# Reading an antibody interface on a bacterial cysteine methyltransferase

The surface this antibody Fv covers on a bacterial cysteine methyltransferase consists mostly of loops. One stretch presents an arginine and two leucines, while another mixes hydrophobic and acidic side chains with exposed backbone as it runs into a helix.

Target sequence: MATLPPDEFKRAVYDLTRLIPAGRVSTYGAIARCIGASGASRRVGWALNQCFGEMPPVPAHRVVNRLGLLTGAVHFPVEAPMVDQLRAEGVEVFDNQVMGFDGVFWDPWKAGEW

Starting design: VH: QVQLVQSGAEVKKPGSSVKVSCKASGYTFTDDYIHWVRQAPGQGLEWMGIIYPAEGDTYYNQRFKGRVTITADESTSTAYMELSSLRSEDTAVYYCARSVRPVGPLDYWGQGTLVTVSS VL: DIVMTQTPLSLSVTPGQPASISCRSSQSLLTKKGDNYLHWYLQKPGQSPQLLIYKASNRYSGVPDRFSGSGSGTDFTLKISRVEAEDVGVYYCMQSYQLPNTFGQGTKLEIK

In silico complex, binder last:
């Protein structure tokens, strides 16, 4: 966590984010915990704000805060808004909130692939 | 054995602020959520806001127009609610309550803290 | 905000008789997974609210089986099969489907 070099931290965030299924969401804190960096949720957010040119694509739109709020939406390209990408996957969004968040939350710590 | 114990009653003047504490015990404070709910005399329940203490994520009811601030201190397992620019209509019992989920029921409640706002 | 409307606002019941309280939401509280994020609380005189029913129909631990919840989507009902003296107080429904959480106005239950 504190010992991960910046490039390795960012790569770990991107790889884990790619595992989030379409139609589900996870959180900055859950990702941070899963890569051994509990308390580093802001660093996860920062890494995801830089992901839009990555290949394979990083589905950053599937990562919200622990209350289900789309706090990262301002960083998305205007041609591909965070809200629109979530809605395209069947996630209900209203007023920058994921509706029924508990029902769509995906915990990478408990995921079978992990 | 889950307990939420709140600070004592307060009498405040209009225009001042109040900060109510809520000390949690019997569970891992950073796993769960703390909500604040108030009840004016003879009135119903009004939800004020929520905090996830582990990360400080908050959401506030817009009815309070930025007058409410909710914080948490992990080292003391204590949540706080501060209401500023007090008015007489803020006279109420203020409750803290826990949920194990961000969008779930409030399963344990504090005993309530009476805040009286009068000149 | 989701508006929660309770009826009746006051209810006077002879001991041993049933009681029924309605809660209606301004939009559906049903998730894709089939959960209704509607909860019922009782506030006995001089006490903090206590959880009775969560997710529309699940009795919370320690709640007597004379309490039951039903409904889905926008219409929900709390029933007490046989009202007892200890059931007096104010009943509230609350939605937790979206923030801000919102309560109904409350239903005061009294014994005749």

All structures and binding effects here come from computational prediction, not from experiments. Binder residues carry the label VH or VL and are numbered sequentially along each chain; unlabelled residues belong to the target. Each mutant is built on and compared with the baseline, the best design so far.

## 1. VH D57H

VH Asp57 rests against Asn65 and Leu67 and hydrogen-bonds to the Arg66 backbone. With histidine, computed binding goes down sharply. The binder has no reliable placement, perhaps because a ring cannot reproduce that short polar contact.

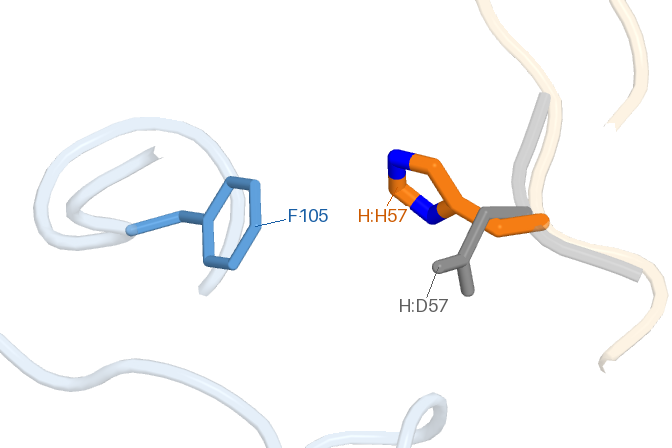
VH D57H near target Phe105, with the old side chain overlaid in gray, the new one in orange and the target in blue. In every panel, a dashed line is a polar contact in that particular model; the discussion ignores those that don't recur across predictions.

## 2. VH D57W and VL Y97Q

VH Asp57 changes together with VL Tyr97, which touches Met99 and Gly100 and bonds backbone to backbone with the latter. The calculation strongly disfavors the pair. The docking becomes uncertain, and either substitution could be responsible.

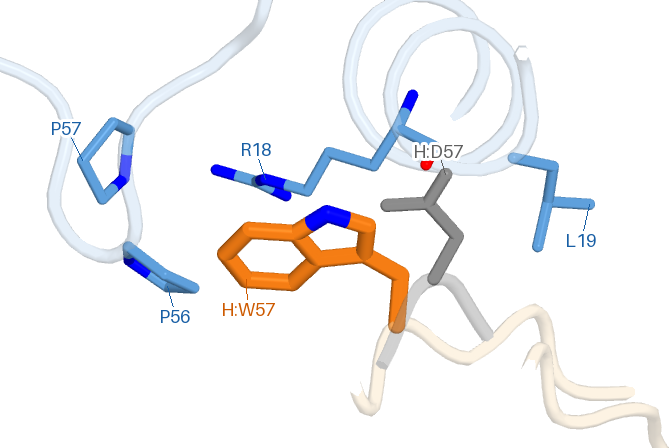
Overlay of VH D57W, with target Arg18, Leu19, Pro56 and Pro57.

## 3. VH E55I and VH P102W

VH Glu55 grazes Gly29 and Ser41, while VH Pro102 sits against Leu67 and Phe101. Replacing both is predicted to impair binding severely. No dependable complex emerges; tryptophan may crowd the interface, or the lost carboxylate may matter.

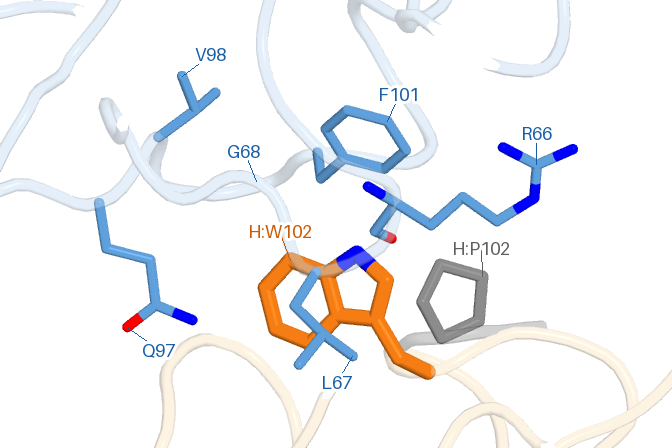
VH P102W among target Arg66, Leu67, Gln97 and Phe101.

## 4. VH R101T

VH Arg101, in CDR-H3, forms a salt bridge with Asp102. Computed binding goes up greatly with threonine, and this mutant becomes the baseline. Threonine still touches Asp102, although the bridge disappears, as does a hydrogen bond from VL Lys33 to the Gly103 backbone. A compact side chain may fit here more easily than a long one.

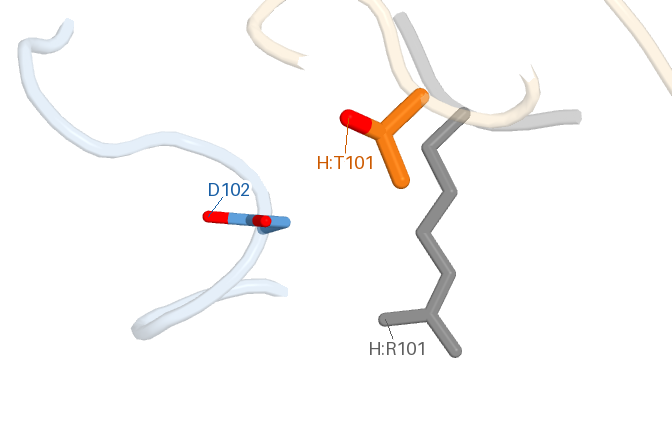
VH R101T beside target Asp102.

## 5. VH I50E and VL T31N

VH Ile50 leans on Leu67, and VL Thr31 lightly brushes Glu92 and Gly100. This combination is heavily disfavored by the calculation. Its position on the target is unresolved. A charge beside leucine is a plausible cause, though the two effects cannot be separated.

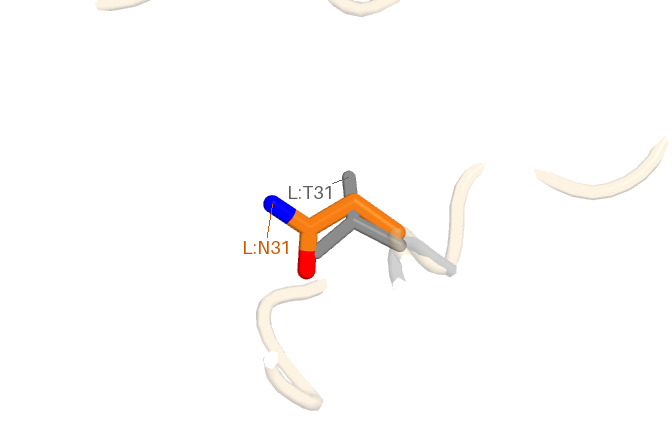
Overlay of VL T31N, with no target residue close enough to draw.

## 6. VH E55R

VH Glu55, only just reaching Gly29 and Ser41, now changes alone. Arginine sends computed binding far down. The binder cannot be placed with confidence, a bigger effect than those faint contacts explain.

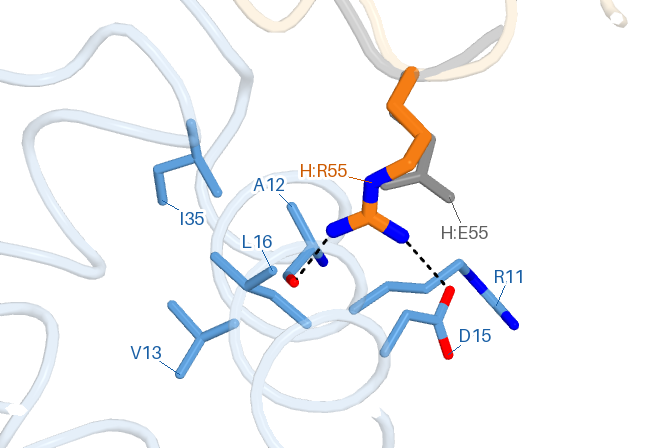
Overlay of VH E55R, with target Arg11, Asp15, Leu16 and Ile35.

## 7. VL Y37F

In the baseline, VL Tyr37 contacts Gly100 and Asp102 and hydrogen-bonds to the latter. Removing its hydroxyl is predicted to impair binding. Phenylalanine makes no lasting contact, and VL Lys55 loses a salt bridge to Asp102, though VH Thr101 gains a hydrogen bond there. The hydroxyl probably helps organize this polar cluster.

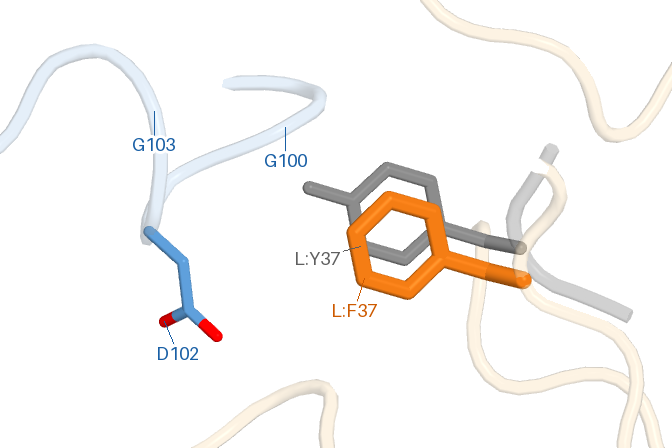
VL Y37F with target Gly100, Asp102 and Gly103.

## 8. VH E55N

A shorter, neutral amide replaces VH Glu55 at the edge of Gly29 and Ser41. Computed binding drops steeply. The pose is unreliable, as with arginine, suggesting that glutamate's charge or reach matters.

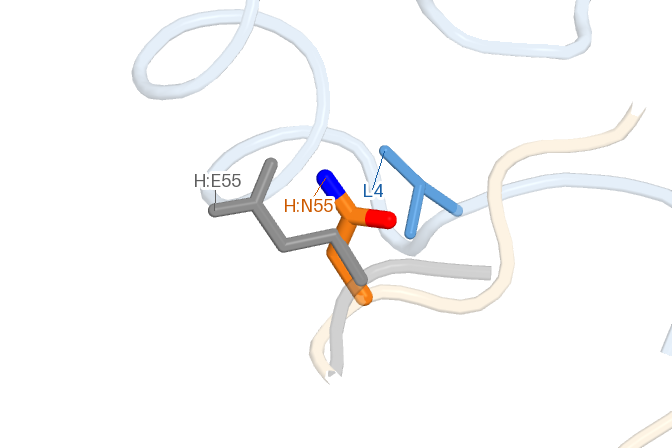
Overlay of VH E55N, with target Leu4.

## 9. VL K33F

VL Lys33 makes only glancing contact with Gly103 and Val104. Phenylalanine leaves computed binding essentially unchanged, so the baseline keeps lysine. The ring settles against both residues, VH Thr101 gains a hydrogen bond to Asp102, and VL Lys32 trades contact with Glu92 for a bond to the Gly90 backbone. Gains and losses may cancel.

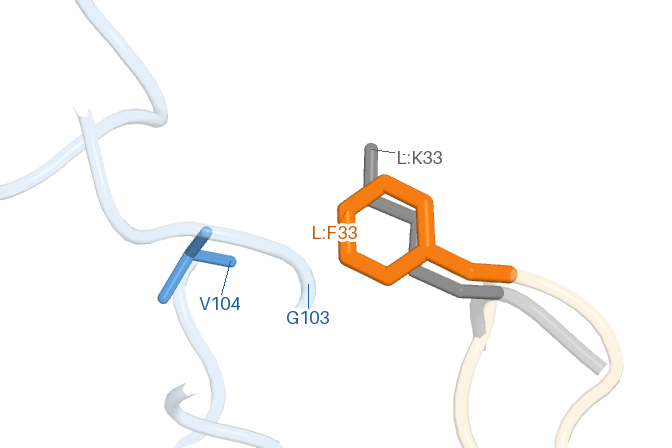
VL K33F beside target Gly103 and Val104.

## 10. VH D57P and VH Y59F

VH Asp57 bonds to the Arg66 backbone, and nearby VH Tyr59 lies against Leu69. Together, these substitutions are predicted to impair binding greatly. No trustworthy arrangement results. Proline lacks aspartate's hydrogen-bonding group and may distort CDR-H2, but the phenylalanine's share is unknown.

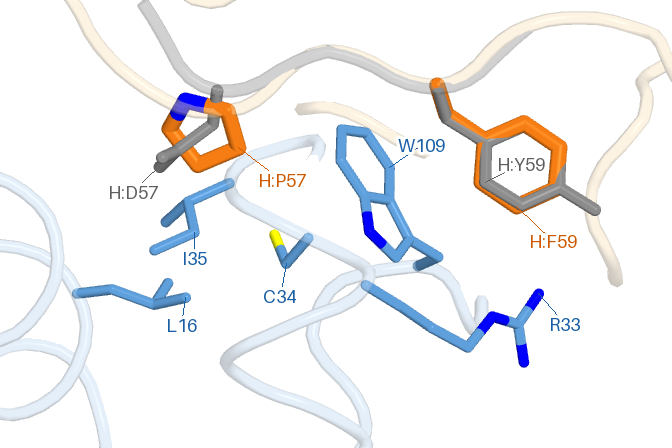
Overlay of VH D57P and VH Y59F, with target Leu16, Arg33, Cys34, Ile35 and Trp109.

## 11. VH D57F

Phenylalanine takes the place of VH Asp57 against Asn65, Arg66 and Leu67. The calculation disfavors it by a wide margin. Docking is again uncertain, consistent with a site that needs a small polar group.

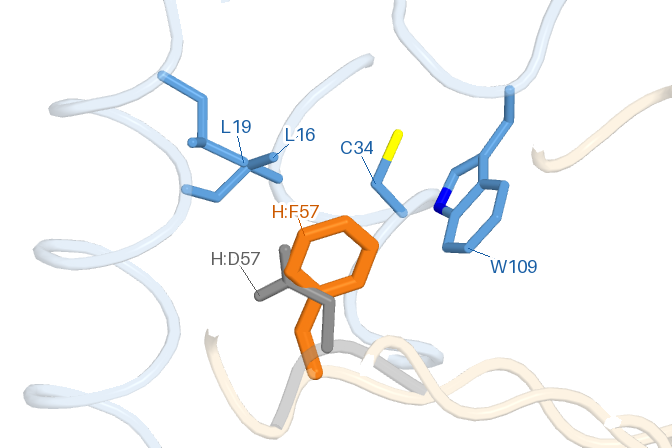
Overlay of VH D57F, with target Leu16, Leu19, Cys34 and Trp109.

## 12. VH Y33V and VL Y97R

VH Tyr33 hydrogen-bonds to Arg66 and lies against it and Leu67, while VL Tyr97 touches Met99. Computed binding goes down. The new arginine keeps the Met99 contact and forms a salt bridge with Glu92, but valine has no stable hold on the target. The lost VH contacts may outweigh the bridge.

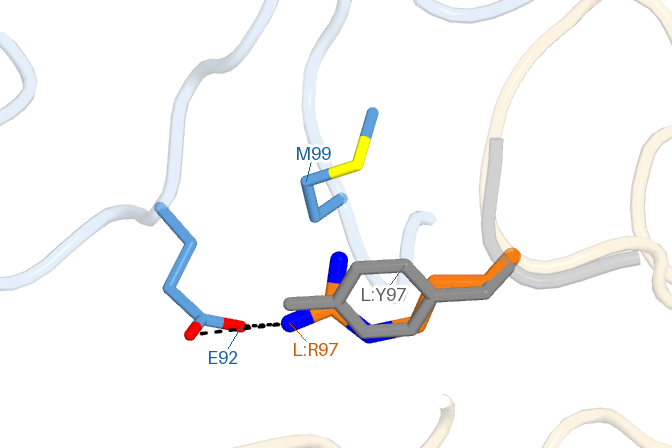
VL Y97R with target Glu92 and Met99.

## 13. VH Y52W

VH Tyr52 presses against Arg66. A large loss of binding is predicted for tryptophan. The bigger ring still meets Arg66, and VL Lys33 even gains contact and a hydrogen bond with Gly103, so the contacts do not explain the result.

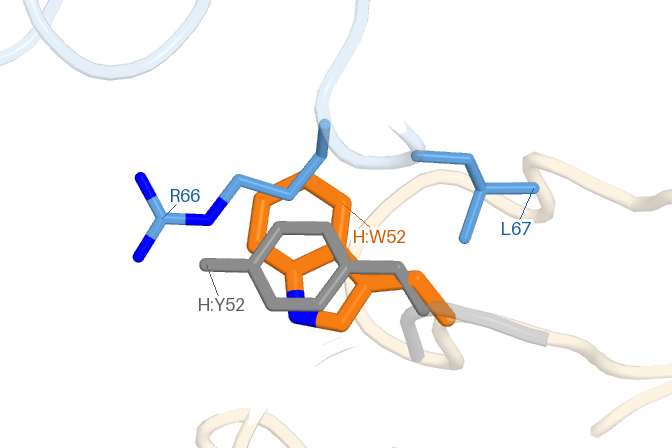
VH Y52W beside target Arg66 and Leu67.

## 14. VH D57K

This substitution reverses the charge of VH Asp57, the partner of the Arg66 backbone. Computed binding falls far below the baseline. Lysine gives no convincing placement. Repulsion from Arg66 could contribute, but neutral replacements also fare badly, making the loss of aspartate the likelier common cause.

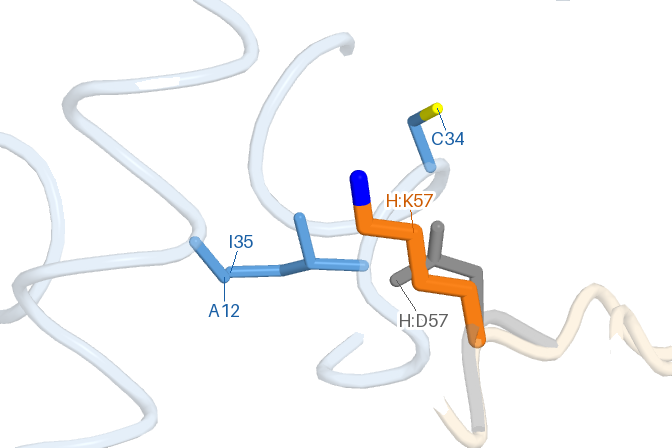
Overlay of VH D57K, with target Ala12, Cys34 and Ile35.

## 15. VH V103N and VL K32N

VH Val103 touches Asp102, and VL Lys32 touches Glu92. The two asparagines are predicted to improve binding, and both enter the baseline. VH Asn103 nestles against Gly100, Phe101 and Asp102, hydrogen-bonding to the backbone of the last two and, through its own backbone, to Asp102. VL Asn32 bonds to the Gly90 backbone. Amides suit exposed peptide groups, which may explain the gain, though neither substitution can be credited alone.

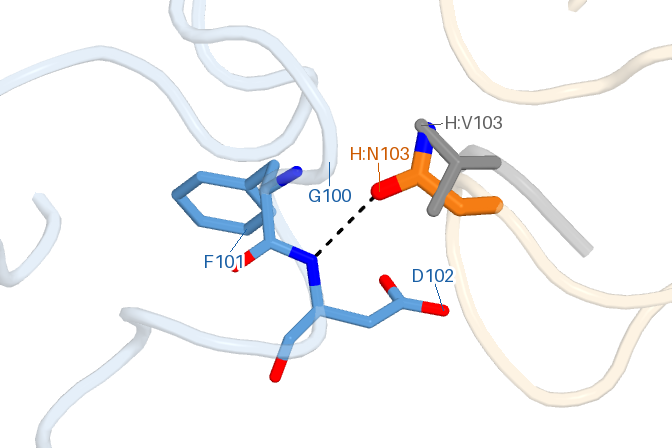
VH V103N with target Gly100, Phe101 and Asp102.

## 16. VH E55Q and VL Y37H

VH Glu55 now hydrogen-bonds to Ser41, while VL Tyr37 rests on Asp102. This mutant is strongly disfavored by the calculation. Glutamine merely skims Gly29 and Ser41, histidine hardly reaches Asp102, and VH Asn103 loses contact with Gly100. Loosening at either site could account for the decline.

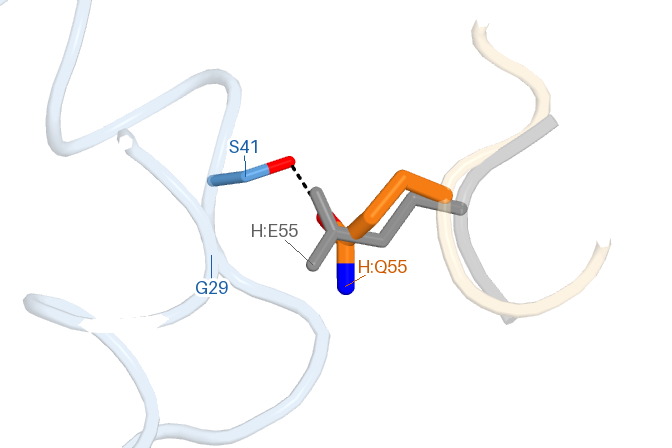
VH E55Q near target Gly29 and Ser41.

## 17. VL T31D

VL Thr31 has only marginal contact with Glu92 and Gly100. With aspartate, computed binding goes up, and the substitution is kept. VL Asp31 scarcely touches Gly103, but VL Tyr37 gains a hydrogen bond to that residue's backbone. The benefit may be indirect, through the positioning of CDR-L1.

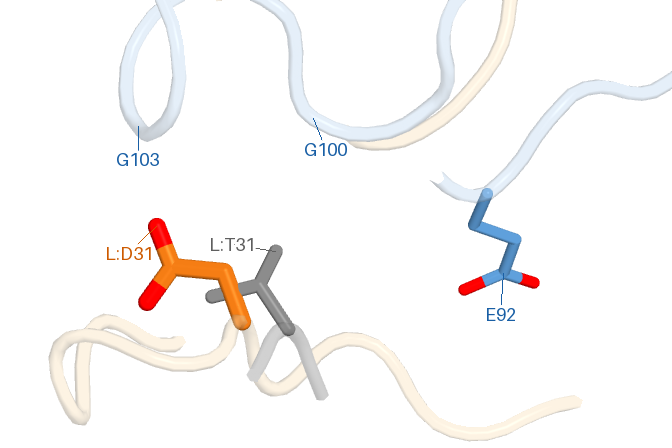
VL T31D with target Glu92, Gly100 and Gly103.

## What this target wants from a binder

The best design of the series carries VH R101T, VH V103N, VL T31D and VL K32N. Its computed binding is far above that of the start, and its interface is predicted with confidence.

Final design: VH: QVQLVQSGAEVKKPGSSVKVSCKASGYTFTDDYIHWVRQAPGQGLEWMGIIYPAEGDTYYNQRFKGRVTITADESTSTAYMELSSLRSEDTAVYYCARSVTPNGPLDYWGQGTLVTVSS VL: DIVMTQTPLSLSVTPGQPASISCRSSQSLLDNKGDNYLHWYLQKPGQSPQLLIYKASNRYSGVPDRFSGSGSGTDFTLKISRVEAEDVGVYYCMQSYQLPNTFGQGTKLEIK

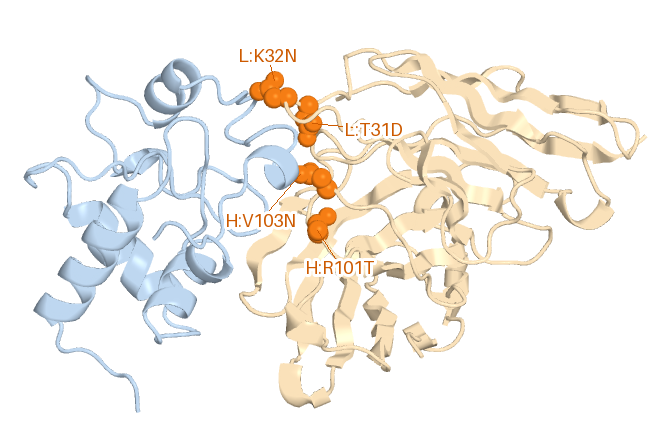
The final complex, with the target pale blue, the binder pale orange and the side chains that differ from the start as orange spheres.

Around Arg66 and Leu67, the predictions favor aspartate at VH 57, bonded to the target backbone. VH Tyr33, VH Ile50 and VH Tyr52 surround this loop, with VH Tyr59 against Leu69. Glutamate is preferred at VH 55, where it reaches Ser41.

From Gly100 to Gly103, they favor compact polar side chains: threonine at VH 101, and asparagine at VH 103, assessed only together with VL Asn32. VH Pro102 meets Phe101, VL Tyr37 does better with its hydroxyl, and aspartate is favored at VL 31. Alongside, VL Tyr97 covers Glu92, Met99 and Gly100, VL Gln98 touches Phe94 and Met99, and the VL Leu99 backbone bonds to Gln97.

The predictions argue against bulky or positive residues at VH 57, removing the acid at VH 55, tryptophan at VH 52, and arginine at VH 101 despite its salt bridge. A charge at VH 50 and a large ring at VH 102 also look risky, although each appears only alongside another substitution.